Interviewer: The target is a DUF695 domain-containing protein from Planctomycetaceae, with this sequence: MSADQEGRWTIAAGEEDGHPLLFRIRQGLPDGVLKMQYPKLISVYWPYEGDLQDEDNDVNDQHTAFEETVAPLDSRDLSFLMLVITGGGRKEWHYYTQDESKWVDSLNELLADSPDYPLEIEVAPDPEWNLYEDVMQGITGLD

The starting nanobody, numbered sequentially along its chain, is: QVQLQESGGGLVQAGGSLRLSCAASGNNLKYFSFGWYRQAPGKEREFVAAISGRGRTNYADSVKGRFTISRDNAKNTVYLQMNSLKPEDTAVYYCASISNGYWGQGTQVTVSS

In silico complex, binder last:
Amino acid sequence: MSADQEGRWTIAAGEEDGHPLLFRIRQGLPDGVLKMQYPKLISVYWPYEGDLQDEDNDVNDQHTAFEETVAPLDSRDLSFLMLVITGGGRKEWHYYTQDESKWVDSLNELLADSPDYPLEIEVAPDPEWNLYEDVMQGITGLD
Amino acid sequence: QVQLQESGGGLVQAGGSLRLSCAASGNNLKYFSFGWYRQAPGKEREFVAAISGRGRTNYADSVKGRFTISRDNAKNTVYLQMNSLKPEDTAVYYCASISNGYWGQGTQVTVSS
């Protein structure tokens, strides 16, 4: 785990279309880092079947192995993992990056000796960090 | 930097077949969707077919049953097999990936009646 990943995280429960969701959201960025420097949203999706709480379902262990393997993607020189959403039959990791091409190269290198994880990845411009801010508003707006 | 290169277009008579290829370079795009789009003269670009990183396919209604999208991750390449071609399929065909952030230059398909 890089020093940049050791930021404060909040865990919150939510719902989408009747499906319970668990949110892990990173509180802020390291000093001197500006959101506008990381204008590309990369969303990593991992669909799964069954209940993650079922002792016979090892998908949660596979998610943990993936997270440990790709921890170096979270770095000031590349991207920050800001939001992780679990539920509704999939797990999602959302990064903000400076350069999606470098991010993809880094991911492929990190996973070179890993099993073929069932990932699907999307990239979108999000210079205002709307996805992150919308989730943060939803969690804090319960005040 | 990701680059996409289409090939395999050409002139074919109605009822014929063509196979288009889209070769990606710069990054291996194993986990990304690819899409085929087409644009006829004077018309807007329209969706044709897509294949996800996991291999799930989706087609426009106008091509279902005639076109088949497939991918070969070892070659970093996506294919569009086009059968039972109609004059209405005449267009420049474009490949796209990384959430339509990268596009090829296009390949012309012309179907004569």

Designer: Every structure and effect discussed here comes from computational prediction rather than measurement.

Interviewer: What happens with S99G+Y102L, both in CDR3?

Designer: The pair is predicted to bind far worse. The binder's Ser99 and Tyr102 only graze the target, at Glu122 and Val123 and at Glu100 respectively. The variant has no reliable placement, and such light contacts don't explain so large a loss.

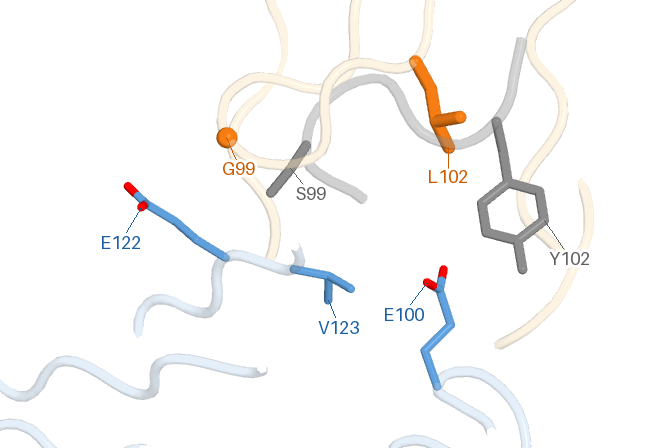
S99G+Y102L near the target's Glu100, Glu122 and Val123, with old side chains gray, new ones orange and target residues blue. These views use one predicted model apiece and draw its polar contacts as dashes; the text follows the consensus of the predictions, so the two can differ.

Interviewer: What about K30H+Y31I in CDR1?

Designer: This is computed to be very unfavorable, leaving the binding mode uncertain. In the parent sequence, Lys30 forms a salt bridge with the target's Asp116, while Tyr31 lies against its Leu107, Leu111, Leu119 and Ile121. Histidine is mostly uncharged and isoleucine lacks the broad ring, so either change could be responsible.

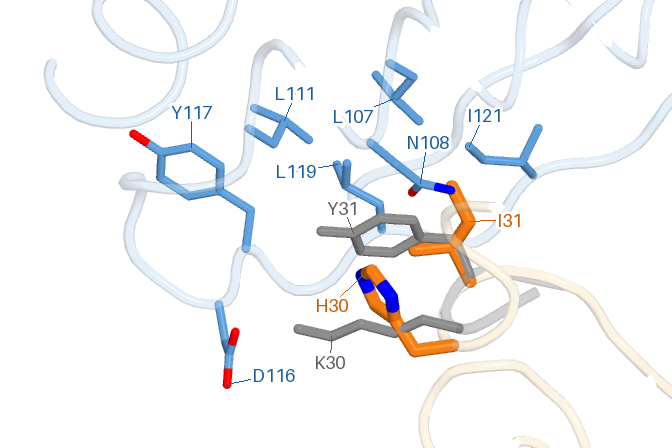
K30H+Y31I laid onto the parent's pose, near the target's Leu111, Asp116 and Ile121.

Interviewer: And G101L alone, in CDR3?

Designer: It is predicted to improve binding. The binder's Gly101 has no consistent contact, whereas leucine reaches the target's Val123 and Pro125, probably helping by covering nonpolar surface. The neighboring Tyr102 also settles against the target's Glu100. G101L joins the parent sequence.

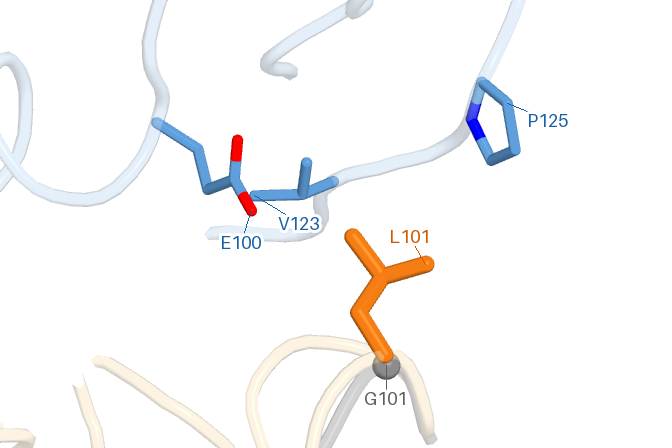
G101L with the target's Glu100, Val123 and Pro125.

Interviewer: How does S99E fare?

Designer: It is predicted to bind worse. The binder's Ser99 now touches the target's Val123 and hydrogen-bonds to its backbone. Glutamate keeps that bond but brings a negative charge up against the target's Glu122, so repulsion is a likely cause. The binder's Tyr102 also loses its packing with Glu100.

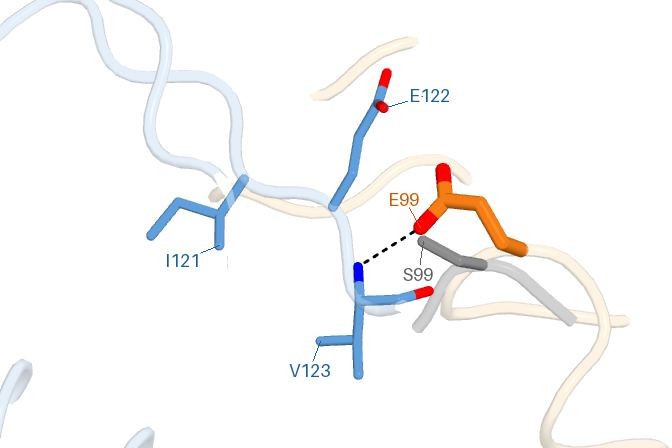
S99E beside the target's Ile121, Glu122 and Val123.

Interviewer: What does N28F+I98F do, across CDR1 and CDR3?

Designer: It is predicted to impair binding severely. In the parent sequence, the backbone of Asn28 hydrogen-bonds to Asn108 on the target's helix, and Ile98 rests against the target's Val123. Two bulky rings may crowd these sites, but the variant yields no dependable complex in which to check.

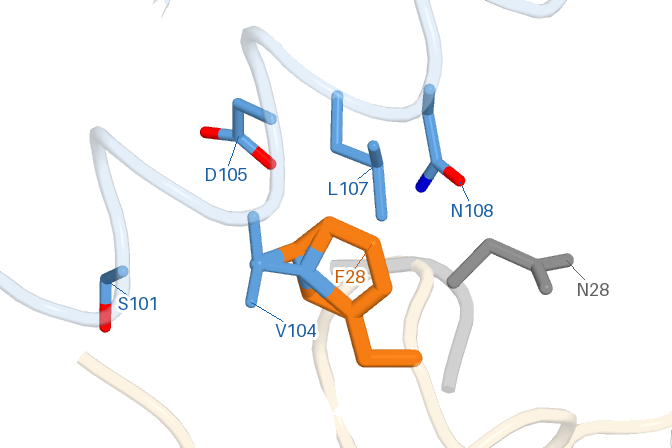
N28F near the target's Val104, Asp105, Leu107 and Asn108.

Interviewer: The next step is F32Y+R56M, in CDR1 and CDR2.

Designer: That is computed to be strongly unfavorable, with no clear docking position. The binder's Phe32 sits against the target's Val104 and Ile121, a greasy spot where an added hydroxyl may be costly to bury. Methionine also cannot make the salt bridge from the binder's Arg56 to the target's Glu120. The two effects can't be separated here.

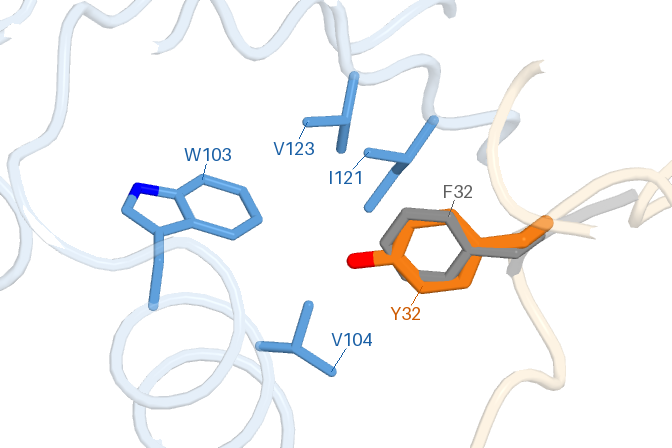
F32Y among the target's Trp103, Val104, Ile121 and Val123.

Interviewer: And S52Y+I98L, in CDR2 and CDR3?

Designer: The variant is predicted to bind worse. The binder's Ser52 hydrogen-bonds to the target's Glu120, which tyrosine only brushes. At position 98, leucine trades isoleucine's packing with the target's Val123 for glancing contacts with Glu100, Val104 and Val123. Both sites loosen, and either could account for the result.

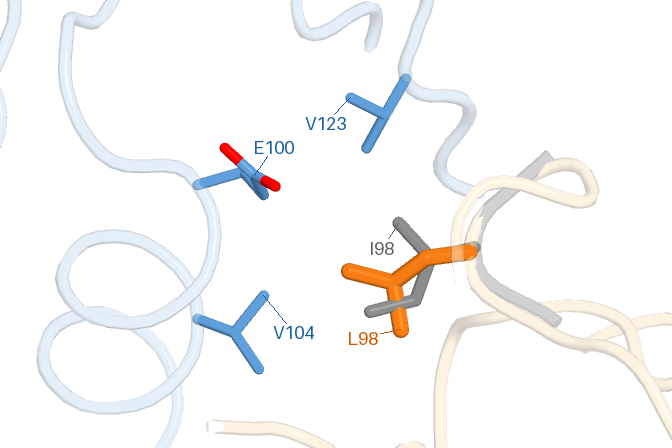
I98L with the target's Glu100, Val104 and Val123.

Interviewer: What comes of G26H+N28T in CDR1?

Designer: Binding is predicted to improve, and both mutations carry forward. The binder's Gly26 hardly reaches the target's Asp105, but histidine hydrogen-bonds to it and leans on Val104 and Asn108. The binder's Thr28 keeps the backbone bond to the target's Asn108, adds a second hydrogen bond there, and nestles against Leu107 and Asn108. Both side chains combine polar groups with a surface for packing, which seems to suit this mixed helix face.

Nearby, the binder's Asn27 gives up contacts with the target's Ser101, Val104 and Asp105 for a backbone bond to Asn108. The binder's Val2 meets the target's Val104, and its Tyr31 gains a hydrogen bond to the backbone of the target's Tyr117.

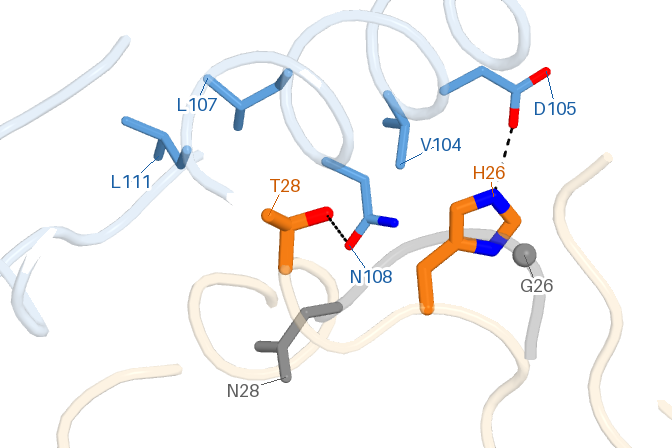
G26H+N28T with the old binder laid onto the new pose, near the target's Val104, Asp105, Leu107 and Asn108.

Interviewer: How about Y31L+L101V?

Designer: These are predicted to bind much worse, and no convincing arrangement emerges. Leucine at binder position 31 lacks the ring that covers the target's Leu119 and Ile121, and cannot make a side-chain bond to its Tyr117 backbone. Valine shortens the binder's Leu101, which now lies against the target's Glu100. Staying hydrophobic is apparently not enough at one or both sites.

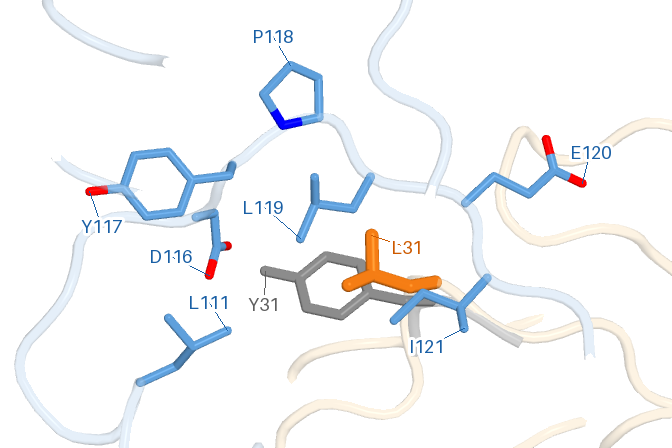
Y31L laid onto the parent's pose, near the target's Tyr117, Leu119 and Ile121.

Interviewer: What is the effect of G53P+R54L in CDR2?

Designer: It is computed to be favorable, so both enter the parent sequence. The binder's Gly53 just skims the target's Glu120, while proline presses against it and may stiffen the loop. At position 54, arginine touches the target's Pro47 and Glu120, whereas leucine touches Pro47 and Pro118, a plausible match between nonpolar surfaces. The binder's Ser99 also regains packing with the target's Val123. Neither mutation can take sole credit.

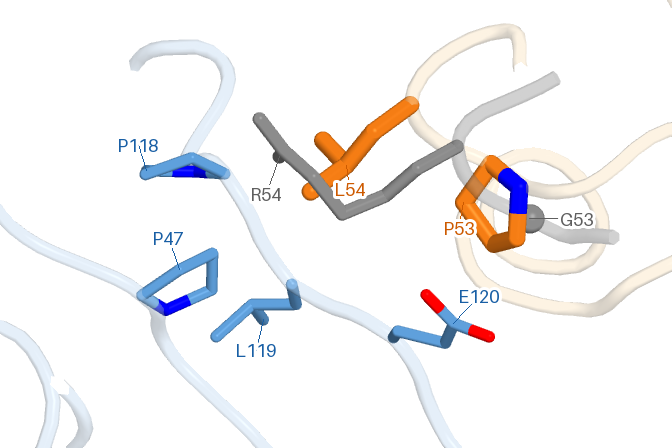
G53P+R54L with the target's Pro47, Pro118 and Glu120.

Interviewer: Where does L29F+S99R lead?

Designer: To a design predicted to bind far worse, with an unresolved pose. The binder's Leu29 has little contact beyond a brush with the target's Val104, so it may mainly support CDR1. Arginine might seem a match for the target's Glu122, but it is much larger than the binder's Ser99, which fits closely against Val123. Either replacement could disturb the fit.

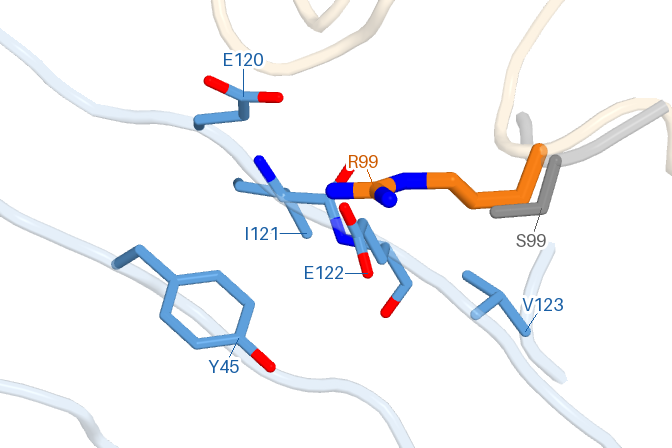
S99R laid onto the parent's pose, near the target's Tyr45, Glu122 and Val123.

Interviewer: And S52R+Y102H?

Designer: This pair is predicted to bind better and is kept. At binder position 52, arginine only grazes the target's Glu120, as serine does by now. The binder's His102 retains tyrosine's hydrogen bond to the target's Glu100, with less packing. Elsewhere, the binder's His26 renews contact with the target's Val104, while its Arg56 loses the salt bridge to Glu120. These contacts don't readily explain the gain.

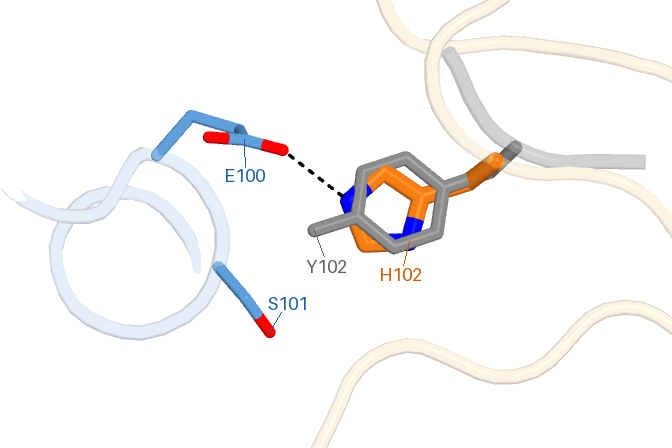
Y102H beside the target's Glu100 and Ser101.

Interviewer: What does L29Y+Y31W bring?

Designer: It is predicted to impair binding greatly. The binder's Tyr29 finds no lasting contact. Its Trp31 keeps the backbone pairing with the target's Ile121 and spreads further, onto Val104, Leu107 and Leu111, but loses the bond to Tyr117. Despite added packing elsewhere, the binder's Val2 and His26 lose the target's Val104, and His26 its bond to Asp105. The larger rings may gain local contact at the expense of the hold on the helix.

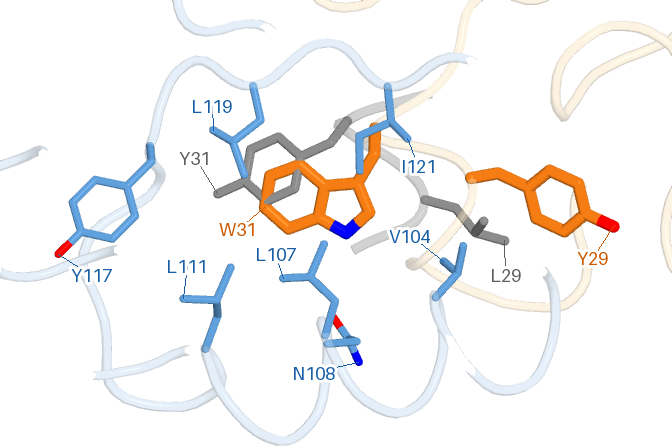
L29Y+Y31W near the target's Val104, Leu107, Tyr117 and Ile121.

Interviewer: What if L101G+H102Y restores those starting residues?

Designer: That is computed to be highly unfavorable. Tyrosine still hydrogen-bonds to the target's Glu100, but glycine gives up leucine's contacts with Glu100 and Val123. The binder shifts, gaining some contacts while its Val2 and His26 lose packing along the helix. Given the earlier result for G101L alone, losing leucine probably contributes.

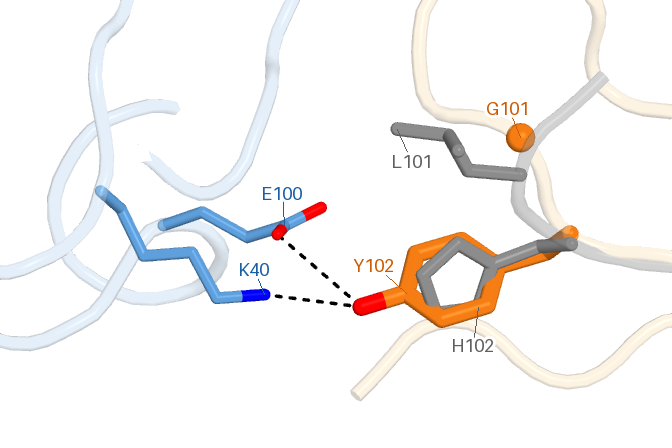
L101G+H102Y with the old binder laid onto the new pose, near the target's Lys40 and Glu100.

Interviewer: And Y31V by itself?

Designer: It is predicted to bind far worse, with no trustworthy pose. This step isolates the binder's Tyr31, which covers the target's Leu119 and Ile121, bonds to the Tyr117 backbone and pairs backbone to backbone with Ile121. Valine has neither the reach nor the hydroxyl. Since the isoleucine, leucine and tryptophan variants also fare poorly, albeit with partner mutations, tyrosine's combination of shape and hydrogen bonding seems to matter.

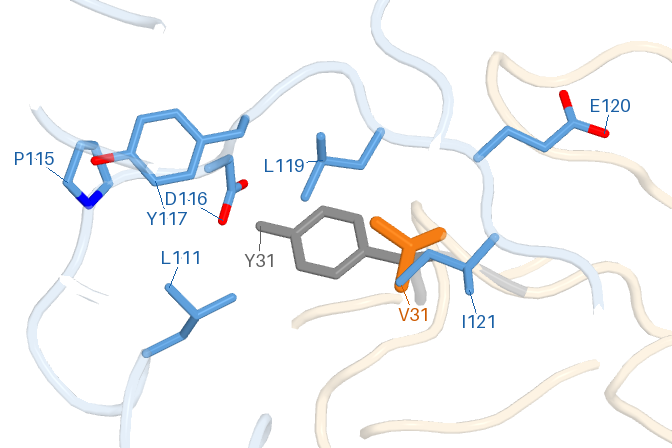
Y31V laid onto the parent's pose, near the target's Tyr117, Leu119 and Ile121.

Interviewer: How does T28W+F32V turn out?

Designer: It is predicted to impair binding sharply, and the binder moves. Its Thr28 bonds to the target's Asn108 and touches Leu107 and Leu111, whereas tryptophan ends up by Glu100, Val104 and Val123. Valine at binder position 32 keeps phenylalanine's contact with the target's Ile121 but no longer reaches Val104. New contacts elsewhere apparently don't offset this, or the helix packing lost by the binder's Val2 and His26.

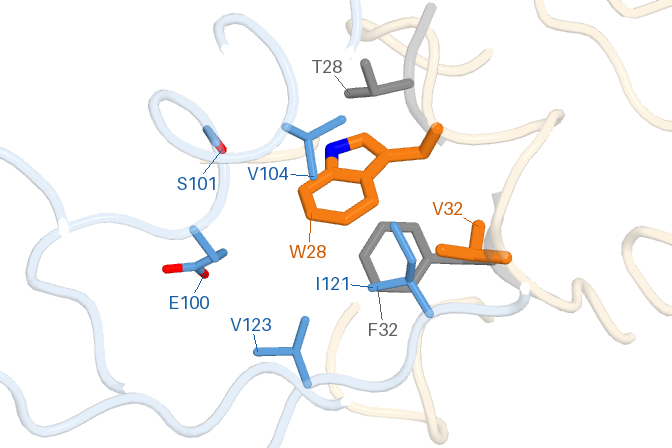
T28W+F32V with the old binder laid onto the new pose, near the target's Glu100, Val104, Ile121 and Val123.

Interviewer: What about L54T+L101W?

Designer: The computed effect is very unfavorable, and the complex is poorly defined. Threonine offers the target's Pro47 and Pro118 less nonpolar surface than the binder's Leu54. Tryptophan may be too bulky where the binder's Leu101 meets the target's Glu100 and Val123. Their separate effects are unknown.

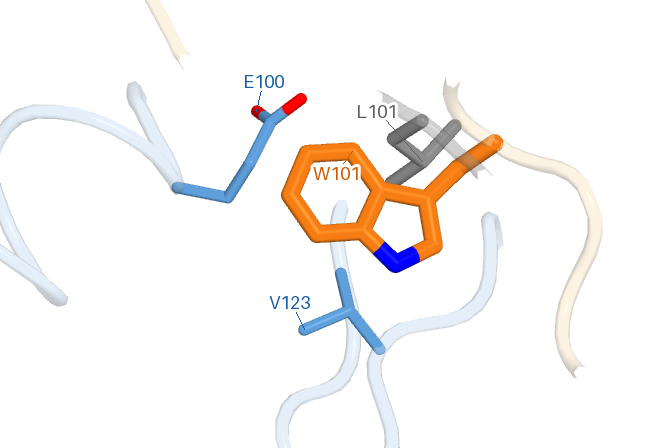
L101W beside the target's Glu100 and Val123.

Interviewer: Which design comes out best overall?

Designer: The one carrying G26H+N28T+S52R+G53P+R54L+G101L+Y102H. It is predicted to bind far better than the start, with a confidently modelled interface. Its sequence is: QVQLQESGGGLVQAGGSLRLSCAASHNTLKYFSFGWYRQAPGKEREFVAAIRPLGRTNYADSVKGRFTISRDNAKNTVYLQMNSLKPEDTAVYYCASISNLHWGQGTQVTVSS

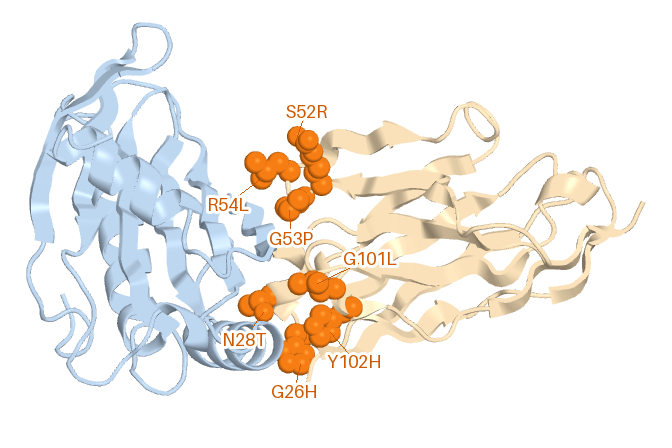
The whole final complex, with the target pale blue, the binder pale orange and side chains that differ from the start as orange spheres.

Interviewer: So what does this target want from a binder?

Designer: The predictions favor a CDR1 that spans the target's helix and the nearby strand. The binder's Tyr31 has the clearest support, combining a ring against the target's Leu119 and Ile121 with hydrogen bonds to the target's backbone. The binder's Phe32 bridges the target's Val104 and Ile121, its His26 and Thr28 supply hydrogen bonds and packing around Asp105 and Asn108, and its Lys30 offers a positive charge to Asp116.

In CDR2, they favor proline and leucine at 53 and 54, against the target's Glu120, Pro47 and Pro118. In CDR3, they favor isoleucine at 98, a small serine at 99 and leucine at 101 around the target's Val123, with a hydrogen-bond donor at 102 for its Glu100.

They disfavor a negative charge beside the target's Glu122 and a small aliphatic residue in place of the binder's Tyr31. Larger rings at binder positions 28, 29, 31, 98 and 101 also look risky, although that evidence comes only from paired mutations.